# Fitting a minibinder to the loops of a DUF1643 protein

A surface made mostly of loops poses a mixed chemical problem: aromatic rings that need cover lie beside charged side chains and backbone groups that need polar partners. The site here belongs to a DUF1643 domain-containing protein from Eubacteriales, and the binder is a 63-residue minibinder. All structures and binding effects are computational predictions, with no experimental measurements behind them.

Target sequence: MHNWIYEIEEKNTIRYVIGTVGENPLFCFGINPSIAEPNLLDPTLKKVEKIALNNGYDSWVMFNVYPKRDTIFENLQDVCNDSIHLKNINIIKKYLDKVEKPTIWLAFGDHVYHRKYLIPCFNDIYKEIKENNITWVTTGINKSGSPKHPLYQKDNSILKYFDMDNYMKSLKS

Starting binder: NPFADMPKEEFDELMFGVMEMGPDFDAANLEGLYTEEQLAALKEVAKLSKEEAMAYAKENMPQ

Computed backbone of the complex, before any changes:
């Protein structure tokens, strides 16, 4: 497979999207990008690829709630850049608009609660894409109500319908 | 430190996820992605309280 989707800034410290080109893609949301690049996937994206294939998709496309690297154990700023956020939304819309009935795997885990900007950013994204004919799925739900992160899931995990409207009501943006 | 050569962003995601899973953590789901030494360390971290796991992560952060 040599056809990659990959859009970045600042030597991939900002990554808007990574994925593979195919006819039946699975879209996925994580929280912040990690270190993966074309032909050099990190463990999380190896798991995303495996689960996508095992659920009948031929390709995958990974988005993030916010496209800048972050670590929760370091003292980083709890703010986001509006220009980066807008570009993230535009890139997400660009890829979703290519598919008539996209399936999106929500997979950001409890990390969504860690930075004050994350839930507002995701709410903005949702408002911009909710008119697309999306089927939302997860591999499961954490005790907190958040969707489970991919890394810790079985390779043969089943993607199940997720009630996105109910979930968004439970969030306080 | 079995995580010394790991990129810090990957280590961060790994430690946060182990704390999130807690007693539901299953190292078998990570086989082929990490070394046996790393998996053994993750099994021990999964037994810790969140406060203890956070302390472990801060002490062992790569770089």
């Amino acid at each position: 497979m040599h056809n990659w989707i990959y859009e970045i800034e600042e030597k991939n410290t900002i990554r808007y999207v990574i994925g593979t080109v195919g006819e039946n893609p699975l879209f996925c949301f994580g929280i912040n990008p990690s270190i993966a690049e074309p032909n050099l996937l990190d463990p999380t994206l190896k798991k995303v690829e495996k689960i996508a294939l095992n659920n009948g998709y031929d390709s995958w496309v990974m988005f993030n709630v916010y496209p800048k690297r972050d670590t929760i154990f370091e003292n980083l700023q709890d703010v986001c850049n509006d220009s980066i956020h807008l570009k993230n939304i535009n890139i997400i819309k660009k890829y979703l608009d290519k598919v008539e009935k996209p399936t999106i795997w929500l997979a950001f885990g409890d990390h969504v609660y860690h930075r004050k900007y994350l839930i507002p950013c995701f709410n903005d994204i949702y408002k911009e894409i909710k008119e697309n004919n999306i089927t939302w799925v997860t591999t499961g739900i954490n005790k907190s109500g958040s969707p489970k992160h991919p890394l810790y899931q079985k390779d043969n995990s089943i993607l199940k319908y997720f009630d996105m409207d109910n979930y968004m009501k439970s969030l306080k943006s | 430190n079995p995580f010394a050569d790991m990129p810090k962003e990957e280590f961060d995601e790994l430690m946060f996820g182990v704390m999130e899973m807690g007693p539901d953590f299953d190292a078998a789901n990570l086989e082929g992605l990490y070394t046996e030494e790393q998996l053994a360390a993750l099994k021990e971290v999964a037994k810790l309280s969140k406060e203890e796991a956070m302390a472990y992560a801060k002490e062992n952060m790569p770089q």

The binder's helix 1 lies across the site, its early residues near target R69 through E74 and its later ones near target D110 and Y152. The following loop reaches target P43 and Y152, while helix 3 meets target F73. Each variant is built on and compared with the template, the best design so far. Mutations always refer to the binder.

## Helix 1 across the middle of the site

E13→D/L14→Y/Y34→W is predicted to be deleterious. Binder E13 hydrogen-bonds to target T44 and H149, whereas the shorter aspartate reaches only T44. The new Y14 adds packing against target P43 and L151, but W34 loses the tyrosine's contact with P43. The missing H149 bond is a plausible cost, though the three effects cannot be separated.

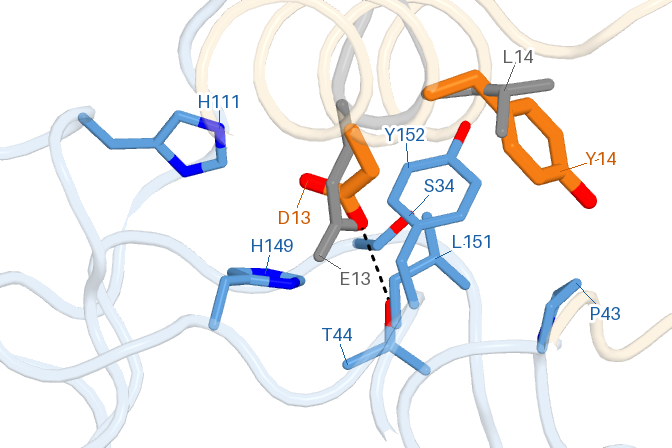
E13→D and L14→Y near target T44, H149 and Y152, with old side chains gray, new ones orange and target residues blue. In every panel, a dashed line is a polar contact in that particular model; the discussion ignores those that don't recur across predictions.

E10→Y/E13→L/V18→E underperforms severely in silico. In the template, these positions touch target P43, the T44/H149 pair and Y152, respectively. The variant cannot be placed reliably on the target, so there are no new contacts to inspect. Leucine's inability to make the side-chain hydrogen bonds of binder E13 may contribute.

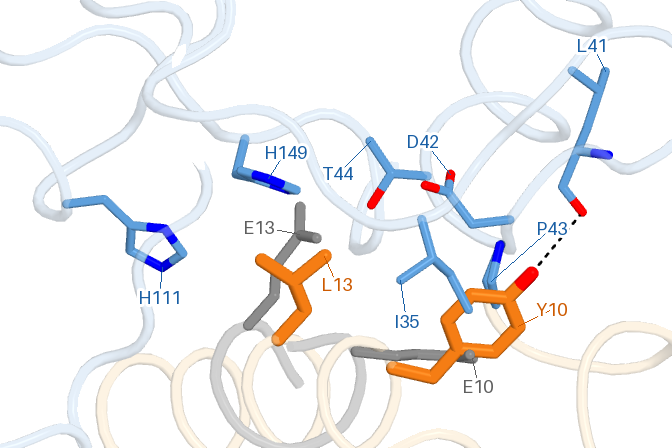
E13→L and E10→Y beside target P43, T44 and H149.

D12→E/F16→L/Y34→N is computed to be strongly unfavorable. Binder D12 hydrogen-bonds to the backbone of target I72 and F73; the longer glutamate loses those bonds and brings its charge near target E74. Binder L16 still touches target I72 but misses D110 and H111, which the phenyl ring reaches, and binder N34 lets go of target P43. Even substitutions within a chemical class can change which partners are in reach.

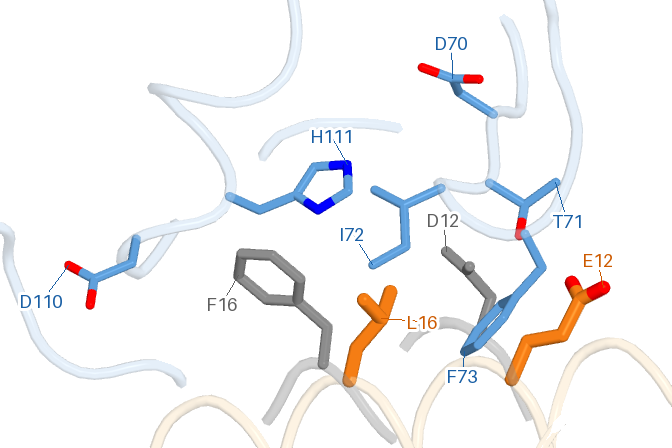
D12→E and F16→L with target I72, F73, D110 and H111.

D12→S/M21→E outperforms the template in silico. Binder S12 keeps a hydrogen bond to the backbone of target I72 with a smaller, uncharged side chain. Binder E21 rests against target Y152, as methionine does, and adds a salt bridge to target K148. Binder F11 also gains contact with target F73. The new charge pair, less negative charge near target E74, or both could explain the gain. Both mutations enter the template.

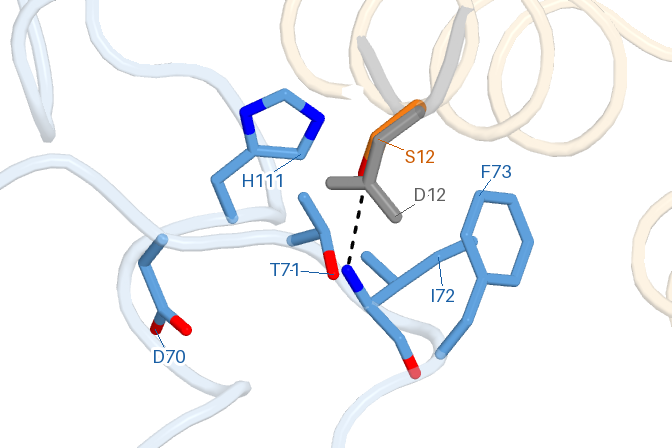
D12→S next to target T71, I72 and F73.

## The flanks around target F73 and D110

The pair K8→Y/E9→R is predicted to be highly deleterious. Near the start of helix 1, Y8 trades a salt bridge with target E74 for packing along target D70 through F73. R9 leaves target R69 and bonds to the backbone of target N32, while binder S12 loses its hydrogen bond. The added packing apparently cannot make up for the disturbed polar contacts.

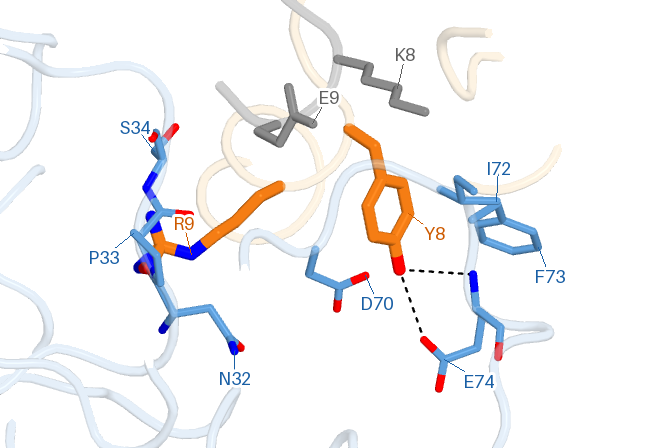
E9→R and K8→Y among target N32, S34, F73 and E74.

For N1→S/A57→V, the predicted effect is neutral. Position 1 has no lasting target contact in either form, and valine in helix 3 touches target F73 as alanine does. Binder F16 and M19 gain contact with that ring, but F11 loses it, and binder E13 drops its bond to target T44. Gains and losses may cancel, and neither mutation is kept.

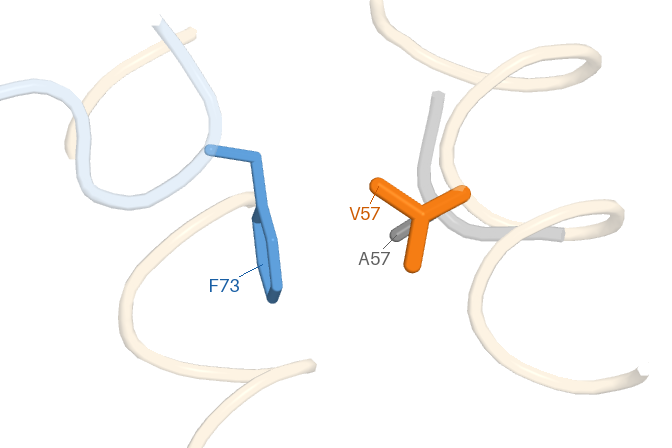
A57→V beside target F73.

F11→Q/E20→I is computed to be unfavorable. Q11 gives up contact with target F73. At the far end of helix 1, E20 hydrogen-bonds to target N142 and the backbone of target D110, whereas isoleucine only leans on D110. Binder E13 and V18 lose hydrogen bonds too. Removing an acid from beside target D110 might relieve repulsion, but seemingly too little to offset these losses.

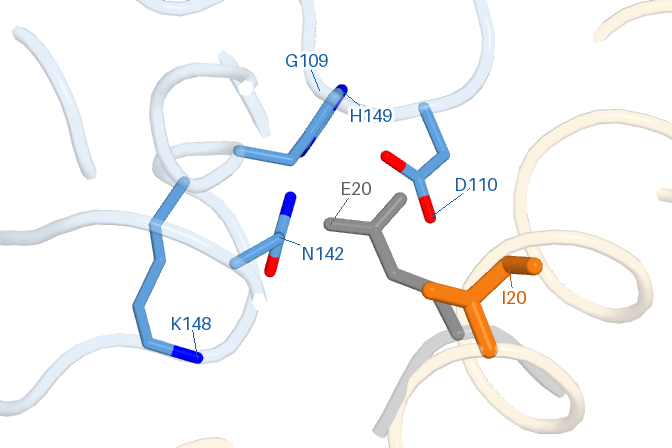
E20→I with target D110, N142 and K148.

K8→H/V18→M performs about as well as the template in silico. Binder M18 preserves both the packing and the backbone hydrogen bond with target Y152. H8 loses the salt bridge to target E74 and only grazes target T71, suggesting that this bridge is dispensable here. The template stays unchanged.

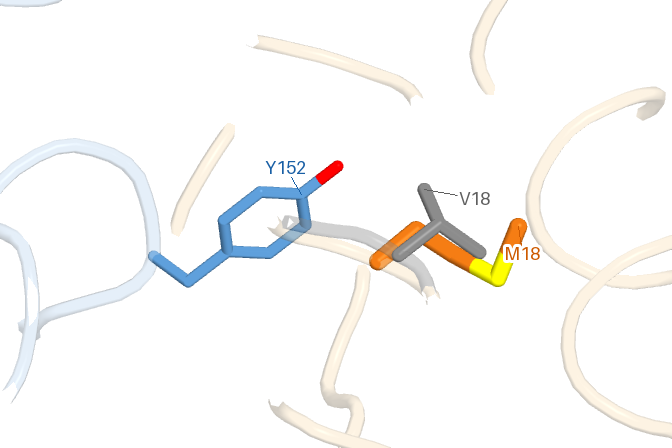
V18→M against target Y152.

## The polar side chains along helix 1

E9→W/S12→N/E20→Y is predicted to be strongly deleterious. The template residues contact target S34 and R69, the I72 backbone, and D110 and N142, respectively. No dependable binding arrangement emerges for the variant. Larger side chains at three polar sites may prevent the helix from seating, but there are no contacts to confirm this.

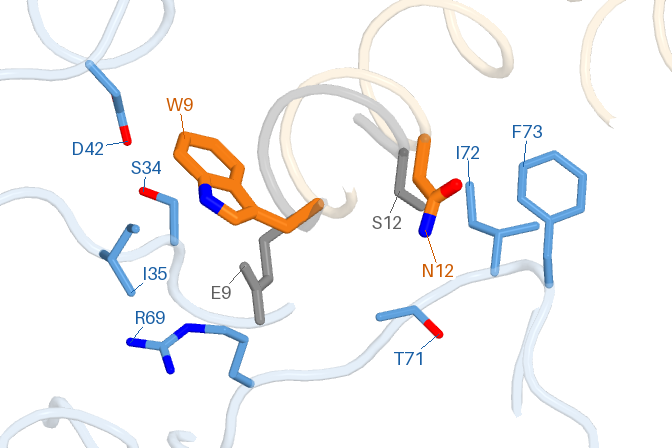
E9→W and S12→N near target S34, R69 and I72.

E10→K/E13→F/G17→V underperforms by a wide margin in silico, and its position on the target is uncertain. Phenylalanine cannot reproduce the bonds from binder E13 to target T44 and H149. Lysine reverses a charge beside target P43, and valine adds bulk where glycine just skims target Y152. Any of these could contribute.

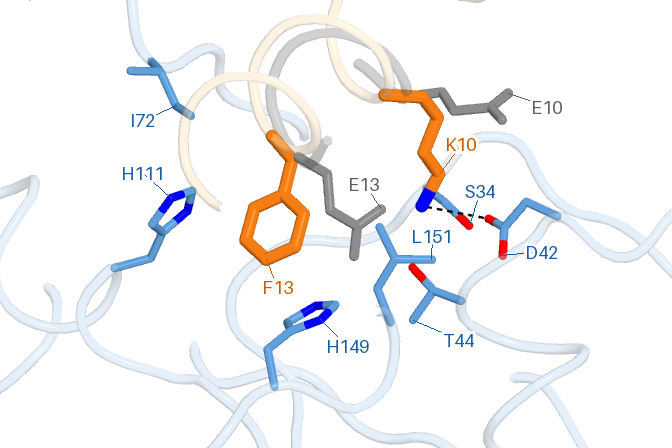
E13→F and E10→K with target D42, T44 and H149.

The combination K8→G/E20→Q/K58→L is computed to be unfavorable. Q20 retains glutamate's hydrogen bonds without placing a like charge near target D110, and L58 in helix 3 gains contact with target F73. However, G8 loses the salt bridge, and binder S12 and M15 lose contact with F73. Since histidine is tolerated at position 8, glycine's weak helix preference is a likelier suspect than the missing bridge alone.

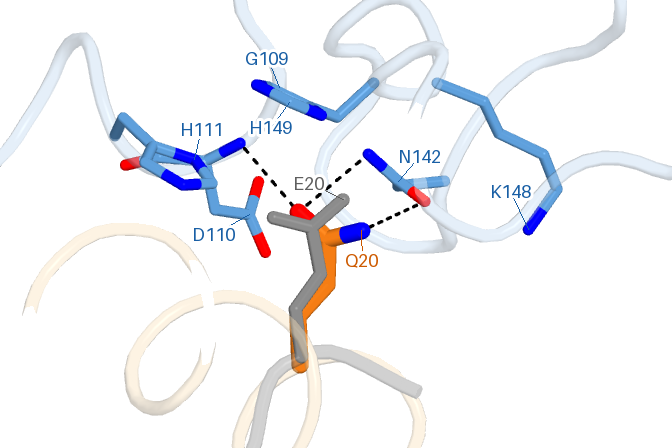
E20→Q beside target D110 and N142.

In silico, S12→F/E13→S/A57→I underperforms the template. F12 lies against target I72 and F73 but cannot make serine's bond to the backbone. S13 reaches neither target T44 nor H149, and I57 loses target F73. Binder P7, K8 and E9 also shed contacts, which suggests that the start of helix 1 sits less well.

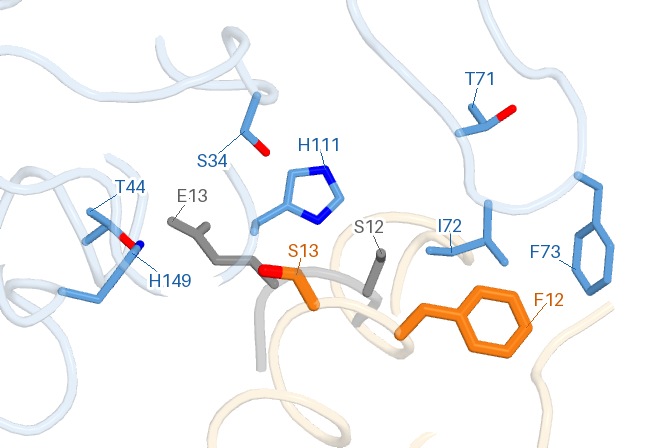
S12→F and E13→S near target T44, I72, F73 and H149.

E9→L/E10→R is computed to be very unfavorable. L9 touches more of the target, adding I35 and T71, and R10 still meets target P43. Yet the salt bridge from binder K8 disappears, and binder E13 now sits near the like-charged target D42. Replacing two acids may spoil the electrostatic match near target R69 despite the extra packing.

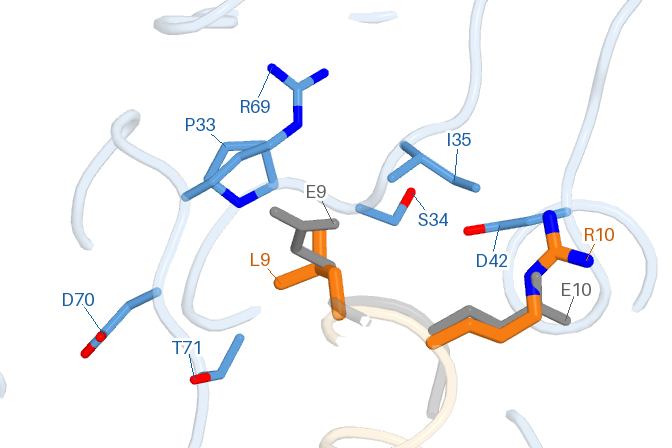
E9→L and E10→R among target S34, I35, D42 and R69.

## Helix 3 and the target loop from R69 to E74

N1→S/A53→F/A57→V is predicted to be beneficial. Binder A53 has no stable target contact, whereas F53 reaches from helix 3 to target F73, alongside binder V57, F16 and M19. Because N1→S/A57→V is neutral on the same template, the gain points to A53→F, at least in this combination. A large aromatic side chain probably covers the target ring more completely. All three mutations join the template.

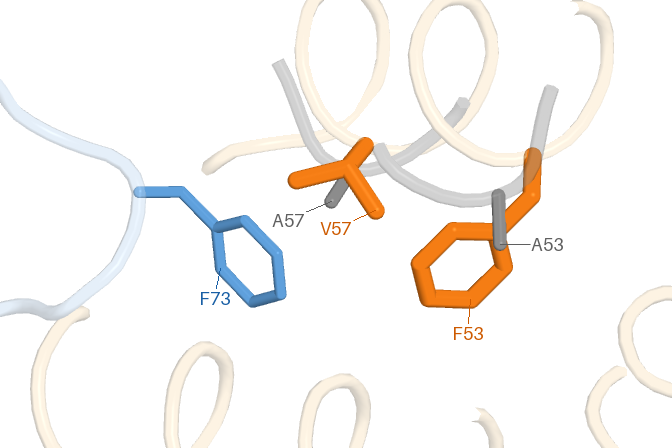
A57→V and A53→F around target F73.

P7→S/S12→A/M61→K underperforms sharply in silico. S7 retains little of proline's contact with target I35, and A12 lacks the hydroxyl that bonds to the backbone of target I72. K61 gives up methionine's packing against target T71. A new salt bridge between binder D24 and target K148 apparently cannot repay these losses.

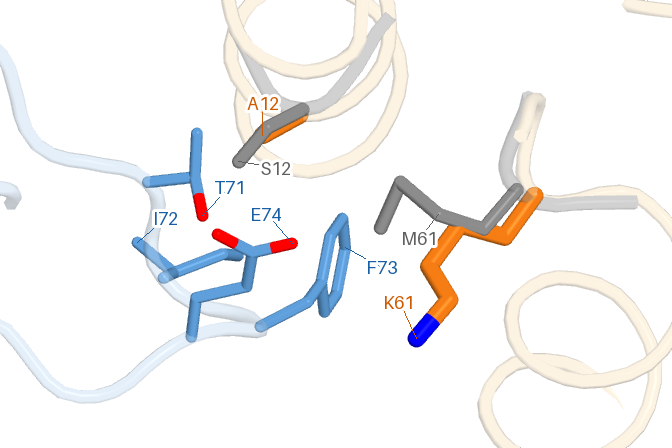
S12→A and M61→K beside target T71, I72 and F73.

K8→E/E9→A is predicted to be severely deleterious. E8 touches target T71 but cannot form the salt bridge with target E74, and may repel it. A9 still contacts target R69 without offering an opposite charge. With position 8 tolerating histidine, the likely costs are the charge reversal, the loss of the acid at position 9, or both.

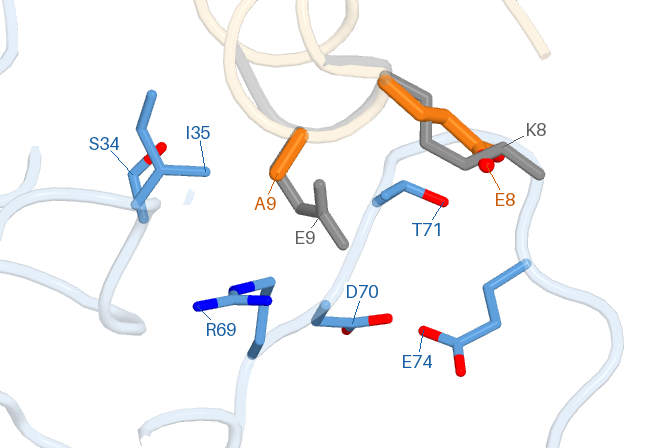
E9→A and K8→E near target R69, T71 and E74.

## The whole interface

The best design carries N1→S/D12→S/M21→E/A53→F/A57→V. It far outperforms the starting binder in silico, and its interface is predicted with confidence.

Final binder: SPFADMPKEEFSELMFGVMEEGPDFDAANLEGLYTEEQLAALKEVAKLSKEEFMAYVKENMPQ

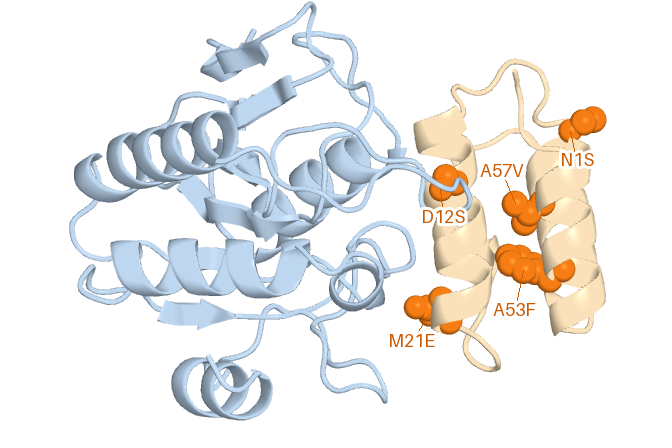
The final complex, with the target pale blue, the binder pale orange and side chains that differ from the start as orange spheres.

The predictions favor nonpolar cover for two target rings. Binder M15, F16, M19, F53, M54 and V57 surround target F73, with the aromatic residue at 53 the best-supported single gain. Binder L14, F25 and L30 cover target Y152, joined by E21, which also pairs with target K148.

Along helix 1, they favor polar side chains of suitable length: serine at 12 for the target I72 backbone, glutamate at 13 to span target T44 and H149, and a hydrogen-bonding residue such as glutamate at 20 for target D110 and N142. They also favor keeping the acids at 9 and 10, since every variant replacing either fares much worse, although always with other mutations present.

Binder positions 1 and 18 appear to allow some change, as does 8 if given histidine. The predictions argue against reversing charges at the start of helix 1, putting bulky residues at 12, shortening 13, or exchanging these hydrogen bonds for nonpolar contact.